Fitting a minibinder to a ricin B lectin domain

How does a small helical protein grip a patch of strands and loops where aromatic rings, polar groups and charges sit side by side? That is the problem posed by our target, a ricin B lectin domain-containing protein from Actinomycetes. Every complex here is modeled, and every outcome is a prediction rather than a measurement.

Here is the target: MELKGNLIRLAGAGAAIAFGSTLLVGGATSAQAAPVNYQVINGNSSNSCLQVNISGGKGNLVLGNCDRSAKQVWQIAGGVFRNPASGHCLDGNGADVYTFPCNGGAYQKWTTTSGSPKSIKHNQSGKYLDANGTVGAQVVFQPTIGTASRWVIDQV

And here is the starting minibinder, 67 residues long: DRLERRFRRLAPIDPIGYLLYLHYRDGQITRAQLERAHRAHVAVFVRTSPAARRFYPDAAAVRRIFQ

Backbone model:
Amino acid sequence: MELKGNLIRLAGAGAAIAFGSTLLVGGATSAQAAPVNYQVINGNSSNSCLQVNISGGKGNLVLGNCDRSAKQVWQIAGGVFRNPASGHCLDGNGADVYTFPCNGGAYQKWTTTSGSPKSIKHNQSGKYLDANGTVGAQVVFQPTIGTASRWVIDQV
Amino acid sequence: DRLERRFRRLAPIDPIGYLLYLHYRDGQITRAQLERAHRAHVAVFVRTSPAARRFYPDAAAVRRIFQ
């Protein structure tokens, strides 16, 4: 536990005053130093969440019943969707979408729309995160937006 | 290439590490991005796999892959 580091473990950026001691008590909000956890809910059903299953390779993305398990927790910042339990980030190449170790590369950059529900567009390919059904369905790329390519991103 | 051979030899135990190398070889990430991503990957991998600790016993072992 190291509280003085609020002065801070920010990516150098706000080291300055940004936080001269707001008290915190422990920190109700450390600035960017405290990542926020989200669930990412598919528009086809309020009980279908973006889930990663890893079995020795790239992570397979499916819709799972929303259960707040580590496989369904995402930290979303700077266009990057990180699953902290695996150390993987949402990634895409060609027709395929999957997770892969976070690497800062262009294939792990995404753009979301404002408001809710949101589209989640893969910057490199221009395709949208989508799913072929409800719980149990494979998460896929689609070139166009429909109900299944709209997502609610809720803090958990 | 010596870096590729090292990652290829690790592939049976660390296929994700090898796939990271291939992303670098194919121009998707830089060498610096590869080194950082590999270190972060190994930190998780060694916590979850005893076999990984044999191949990556310490930070020097990880750095030697890039020598």

On the binder's second helix, Ile16 rests against the target's Gly57 and Pro101, Leu19 and His23 against Phe100, and Leu20 against Phe100 and Pro101. In the following loop, Gln28 meets the target's Tyr107, and Ile29 its Asn103. On the third helix, Gln33 hydrogen-bonds to the backbone of target Gly104, while Ala37 touches Asn103 and His41 touches Pro101. Each design makes swaps in the best binder so far, which we call the baseline, and is compared with it.

Once H38F is introduced, the predicted interaction stays about the same. Neither histidine nor phenylalanine at this third-helix position keeps in touch with the target, so we stay with the starting design.

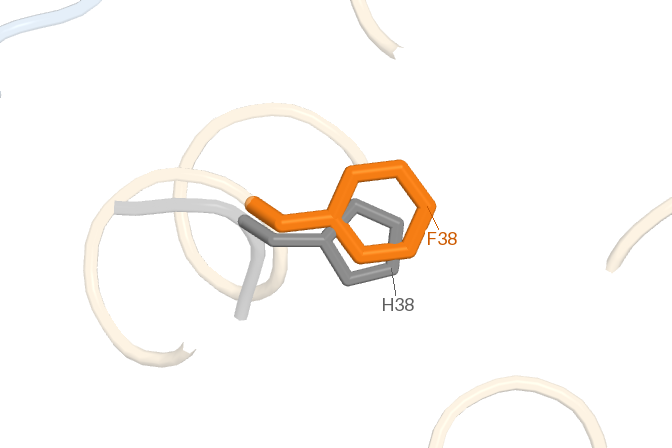
H38F, with the old side chain gray and the new one orange; target residues, blue in other close-ups, are too distant to appear. Here and below, any dashes link polar atoms that lie close in one sampled model; the description keeps to bonds found in a majority of the models.

The consequence of H23R is much stronger predicted binding. Histidine only leans on the target's Phe100. Arginine keeps that contact and adds a salt bridge to Asp91 and a hydrogen bond to Tyr98, both on target strands. Its long stem and charged tip seem well suited to a ring with an acid nearby. This becomes the baseline.

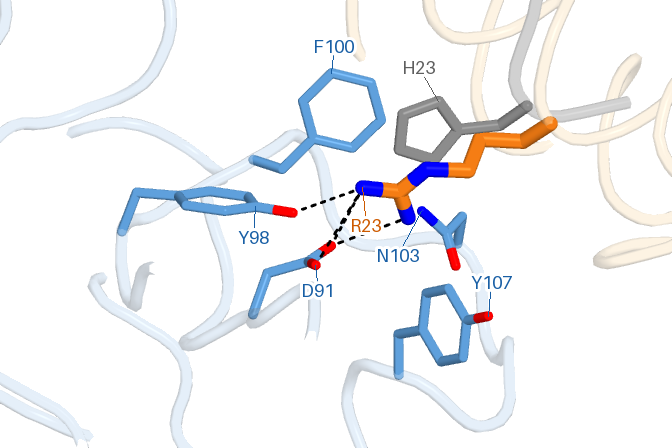
H23R beside target Asp91, Tyr98 and Phe100.

The set L20Q+R23H+H41S falls far below the baseline in predicted binding. The model cannot place this binder reliably, so we have no new contacts to read. The swaps remove the partner of target Asp91 and alter two side chains that cover Pro101, and any of them could contribute.

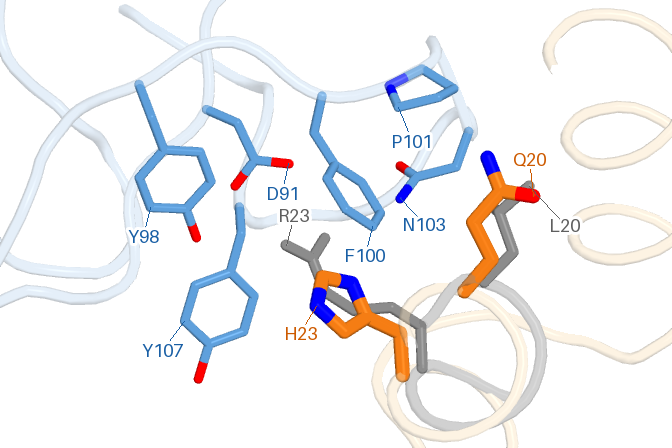
R23H and L20Q near target Asp91, Tyr98, Phe100 and Pro101.

Against the baseline, L20Y sharply lowers predicted affinity. Leucine fits against the target's Phe100 and Pro101, whereas tyrosine leaves the binder's placement uncertain. Perhaps its larger, rigid ring does not fit the same space.

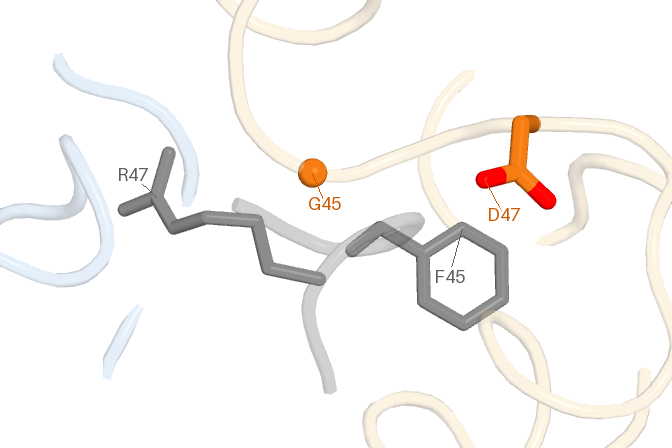
L20Y overlaid on the earlier pose, near target Phe100, Pro101 and Asn103.

With L19E, the binder's predicted hold tightens. Glutamate preserves leucine's contact with target Phe100 and adds a salt bridge to Lys58, on a target loop. The binder's Arg23 loses its hydrogen bond to Tyr98 and now lies near the positive Lys58, but the new charge pair apparently outweighs those costs. We carry Glu19 forward alongside Arg23.

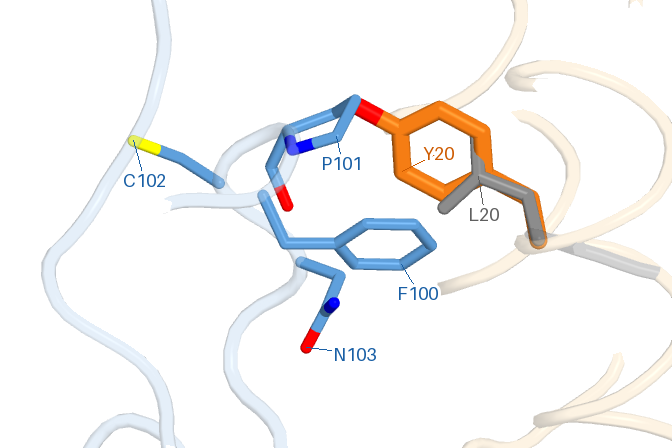
E19 is not shown here.



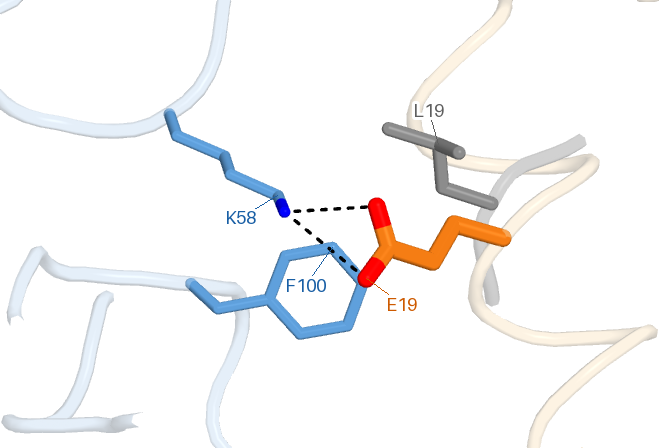
L19E beside target Lys58 and Phe100.

Owing to R23Q, the modeled complex weakens greatly. Glutamine still lies against target Phe100 and finds a hydrogen bond to Asn103, but the salt bridge to Asp91 is gone. A neutral amide seems a poor substitute for that charge.

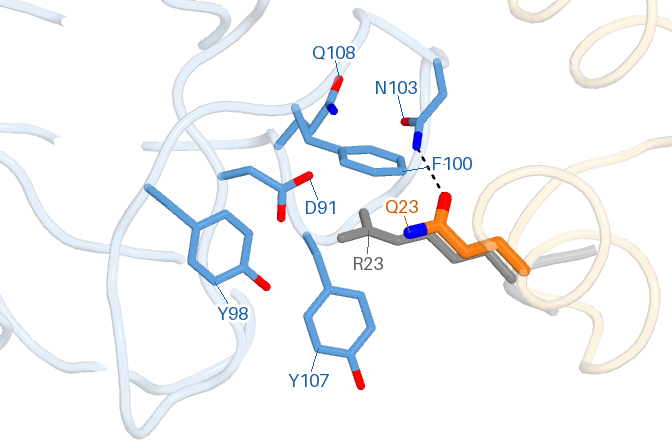
R23Q among target Asp91, Phe100 and Asn103.

Once E19M+L20H+I29N is introduced, the predicted interaction becomes far weaker, and no dependable arrangement emerges. The binder gives up the acid that pairs with target Lys58, and the hydrophobic side chains that meet Phe100 and Asn103 become polar. We cannot separate these effects.

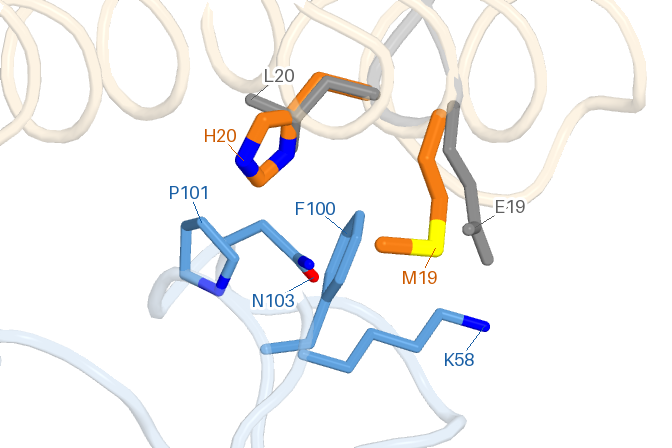
L20H and E19M overlaid on the earlier pose, near target Lys58, Phe100 and Pro101.

The result of E19D+I29M+A37S is a large loss of predicted binding, with the binder's position unresolved. Aspartate keeps the charge but is one carbon shorter, so it may struggle to reach target Lys58. The other two swaps both alter contacts with target Asn103, however, and could matter as much.

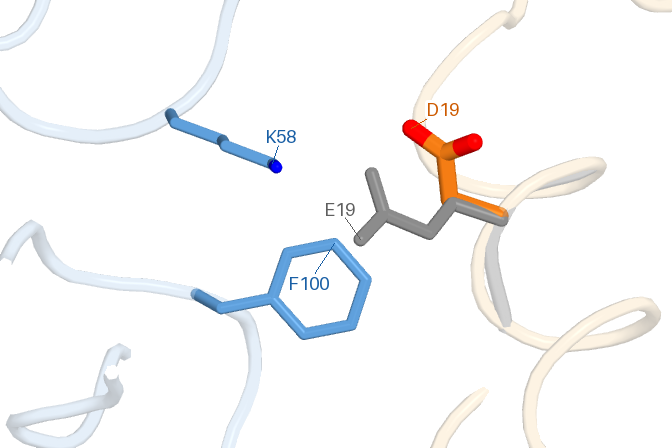
E19D overlaid on the earlier pose, beside target Lys58 and Phe100.

On its own, R23H is predicted to underperform the baseline by a wide margin. Histidine retains target Phe100 but loses Asp91, and a new contact between binder Val44 and target Ser86 does not compensate. Again, the salt bridge looks important.

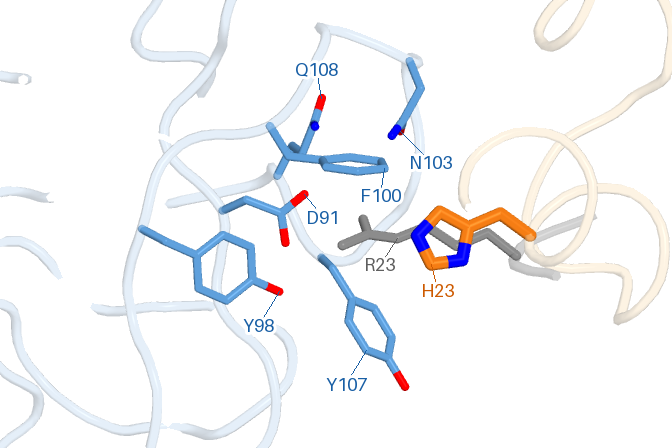
R23H near target Asp91, Tyr98 and Phe100.

Relative to the baseline, R23M greatly lowers expected affinity, and the model settles on no trustworthy complex. Methionine offers a long, flexible chain, but no charge for the target's Asp91, which suggests that length alone is not enough.

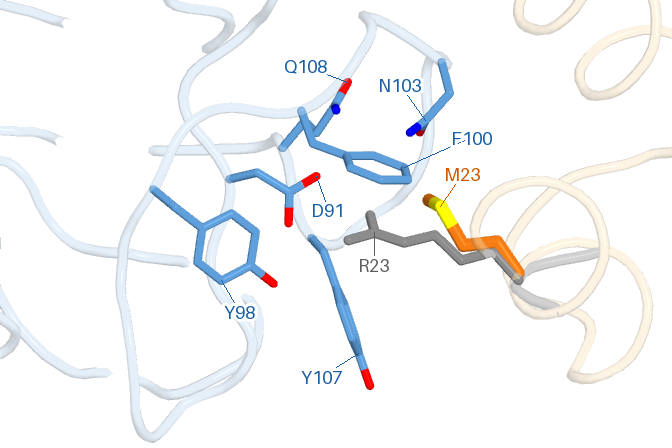
R23M overlaid on the earlier pose, near target Asp91, Tyr98 and Phe100.

With E19M+L20G+Q28D, the computed hold loosens a great deal. In the binder's loop, Asp28 keeps target Tyr107 and gains a contact with Gly105 and a hydrogen bond to the backbone of Ala106. But Met19 touches target Lys58 and Phe100 without a salt bridge, and Gly20 only grazes Phe100. Binder Arg23 also leaves that ring, though it regains Tyr98 and escapes Lys58. The gains apparently cannot repay the losses along the helix.

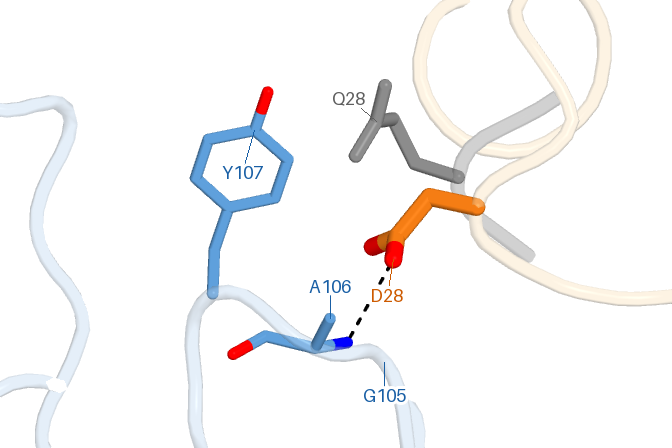
Q28D beside target Gly105, Ala106 and Tyr107.

Owing to E19V, the complex is predicted to weaken severely, and its geometry becomes uncertain. Valine cannot pair with target Lys58. Being short and branched near the backbone, it may also reach Phe100 poorly and suit the helix less well.

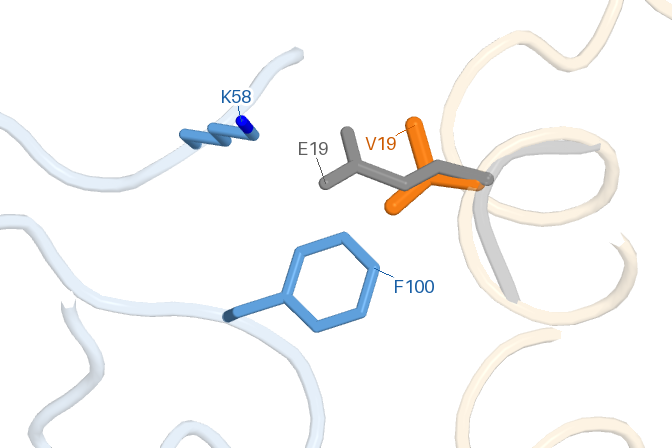
E19V overlaid on the earlier pose, beside target Lys58 and Phe100.

Once H41L is introduced, the modeled interaction weakens. Histidine on the third helix sits against the target's Pro101, while leucine scarcely reaches it. Flat aromatic rings often pair well with proline, which may be what leucine lacks.

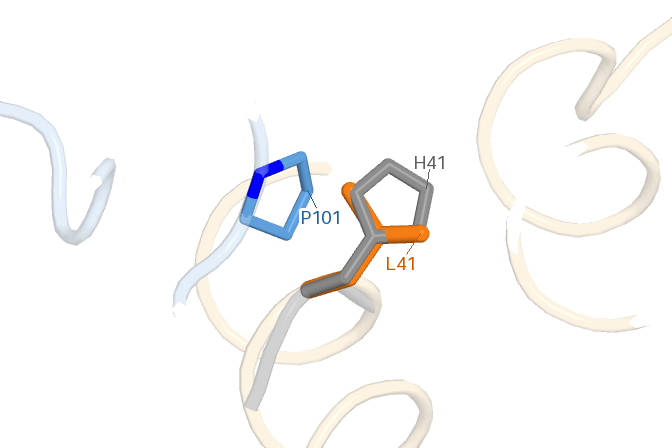
H41L beside target Pro101.

The consequence of E19R is much weaker predicted binding. Arginine still contacts target Phe100, but puts a positive charge where an acid pairs with Lys58 in the baseline. Binder Arg23 is no longer close to that lysine, yet this relief seems small beside the lost salt bridge.

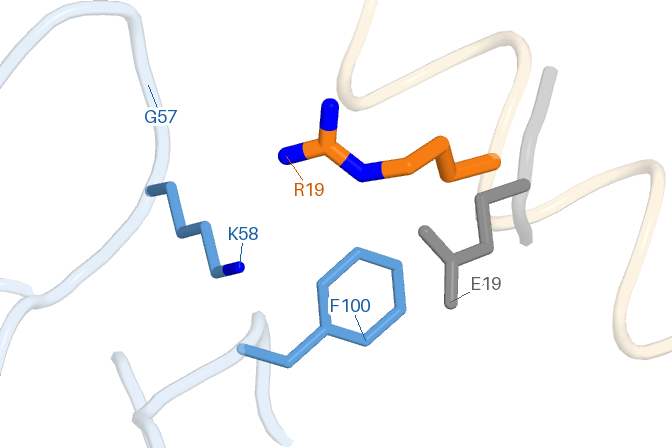
E19R near target Gly57, Lys58 and Phe100.

The swap I16W trails the baseline in predicted binding. In the baseline, this second-helix isoleucine spans the target's Gly57, Lys58, Phe100 and Pro101. Tryptophan touches only the loop from Gly56 to Lys58. Binder Arg23 recovers its bond to Tyr98 and moves clear of Lys58, but leaving the two target rings probably costs more.

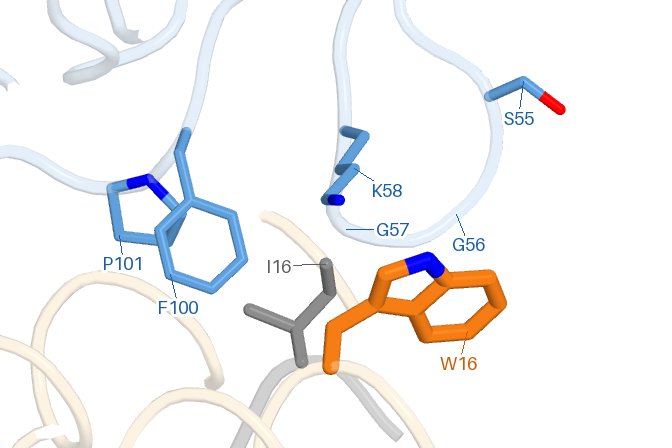
I16W among target Gly56, Gly57, Lys58, Phe100 and Pro101.

Compared with the baseline, R23K lowers predicted affinity steeply. Lysine keeps the positive charge and the contact with target Phe100, yet forms no salt bridge with Asp91. Arginine's longer reach and broad, forked tip appear to matter as well as its charge.

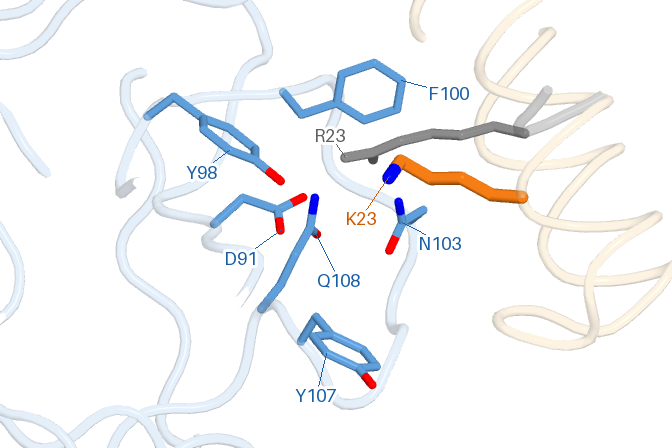
R23K near target Asp91, Tyr98 and Phe100.

With H38F+A40S+F55L, the predicted hold tightens, and all three swaps are kept. Binder positions 38 and 40 lie on the third helix and 55 on the fourth, and none makes lasting contact with the target before or after. The contacts therefore do not explain the gain. H38F alone changes little in the starting design, and we cannot credit any single swap here.

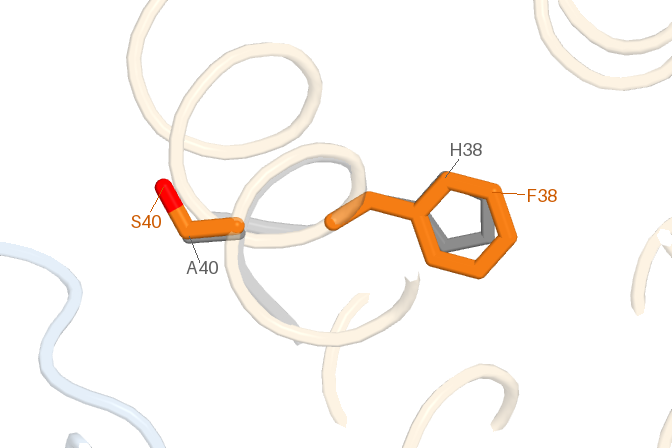
H38F and A40S, with no target residue near enough to be drawn.

The best design overall thus carries L19E+H23R+H38F+A40S+F55L. Its interface is modeled with confidence, and it is predicted to bind far better than the starting binder.

Here is its sequence: DRLERRFRRLAPIDPIGYELYLRYRDGQITRAQLERAFRSHVAVFVRTSPAARRLYPDAAAVRRIFQ

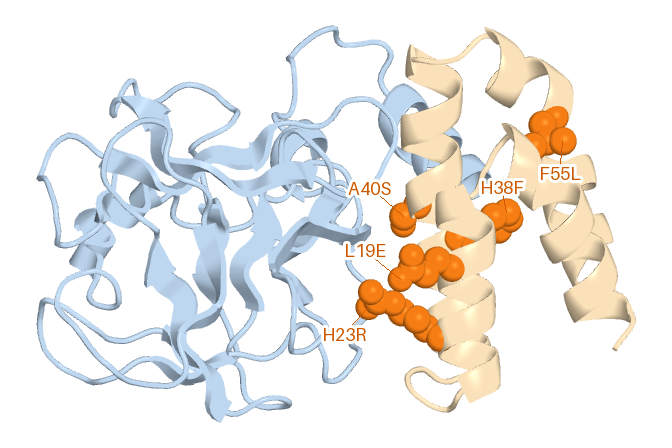
The whole final complex, with the target pale blue, the binder pale orange and the side chains that differ from the start as orange spheres.

So what does this target want? The predictions favor a helix that covers the target's Phe100 while pairing with the charges nearby: glutamate at binder position 19 for Lys58, and arginine at 23 for Asp91. They favor moderately sized hydrophobic side chains, Ile16 and Leu20, around the same ring, and the binder's His41 against Pro101. Binder Gln28, Ile29 and Ala37 complete the interface at the target's Tyr107 and Asn103, though none is tested alone.

The predictions argue against replacing the binder's Arg23, even with lysine, against valine or a positive charge at 19, against large aromatics at 16 or 20, and against leucine at 41. They also counsel care away from the interface, where combined swaps can move predicted binding in either direction.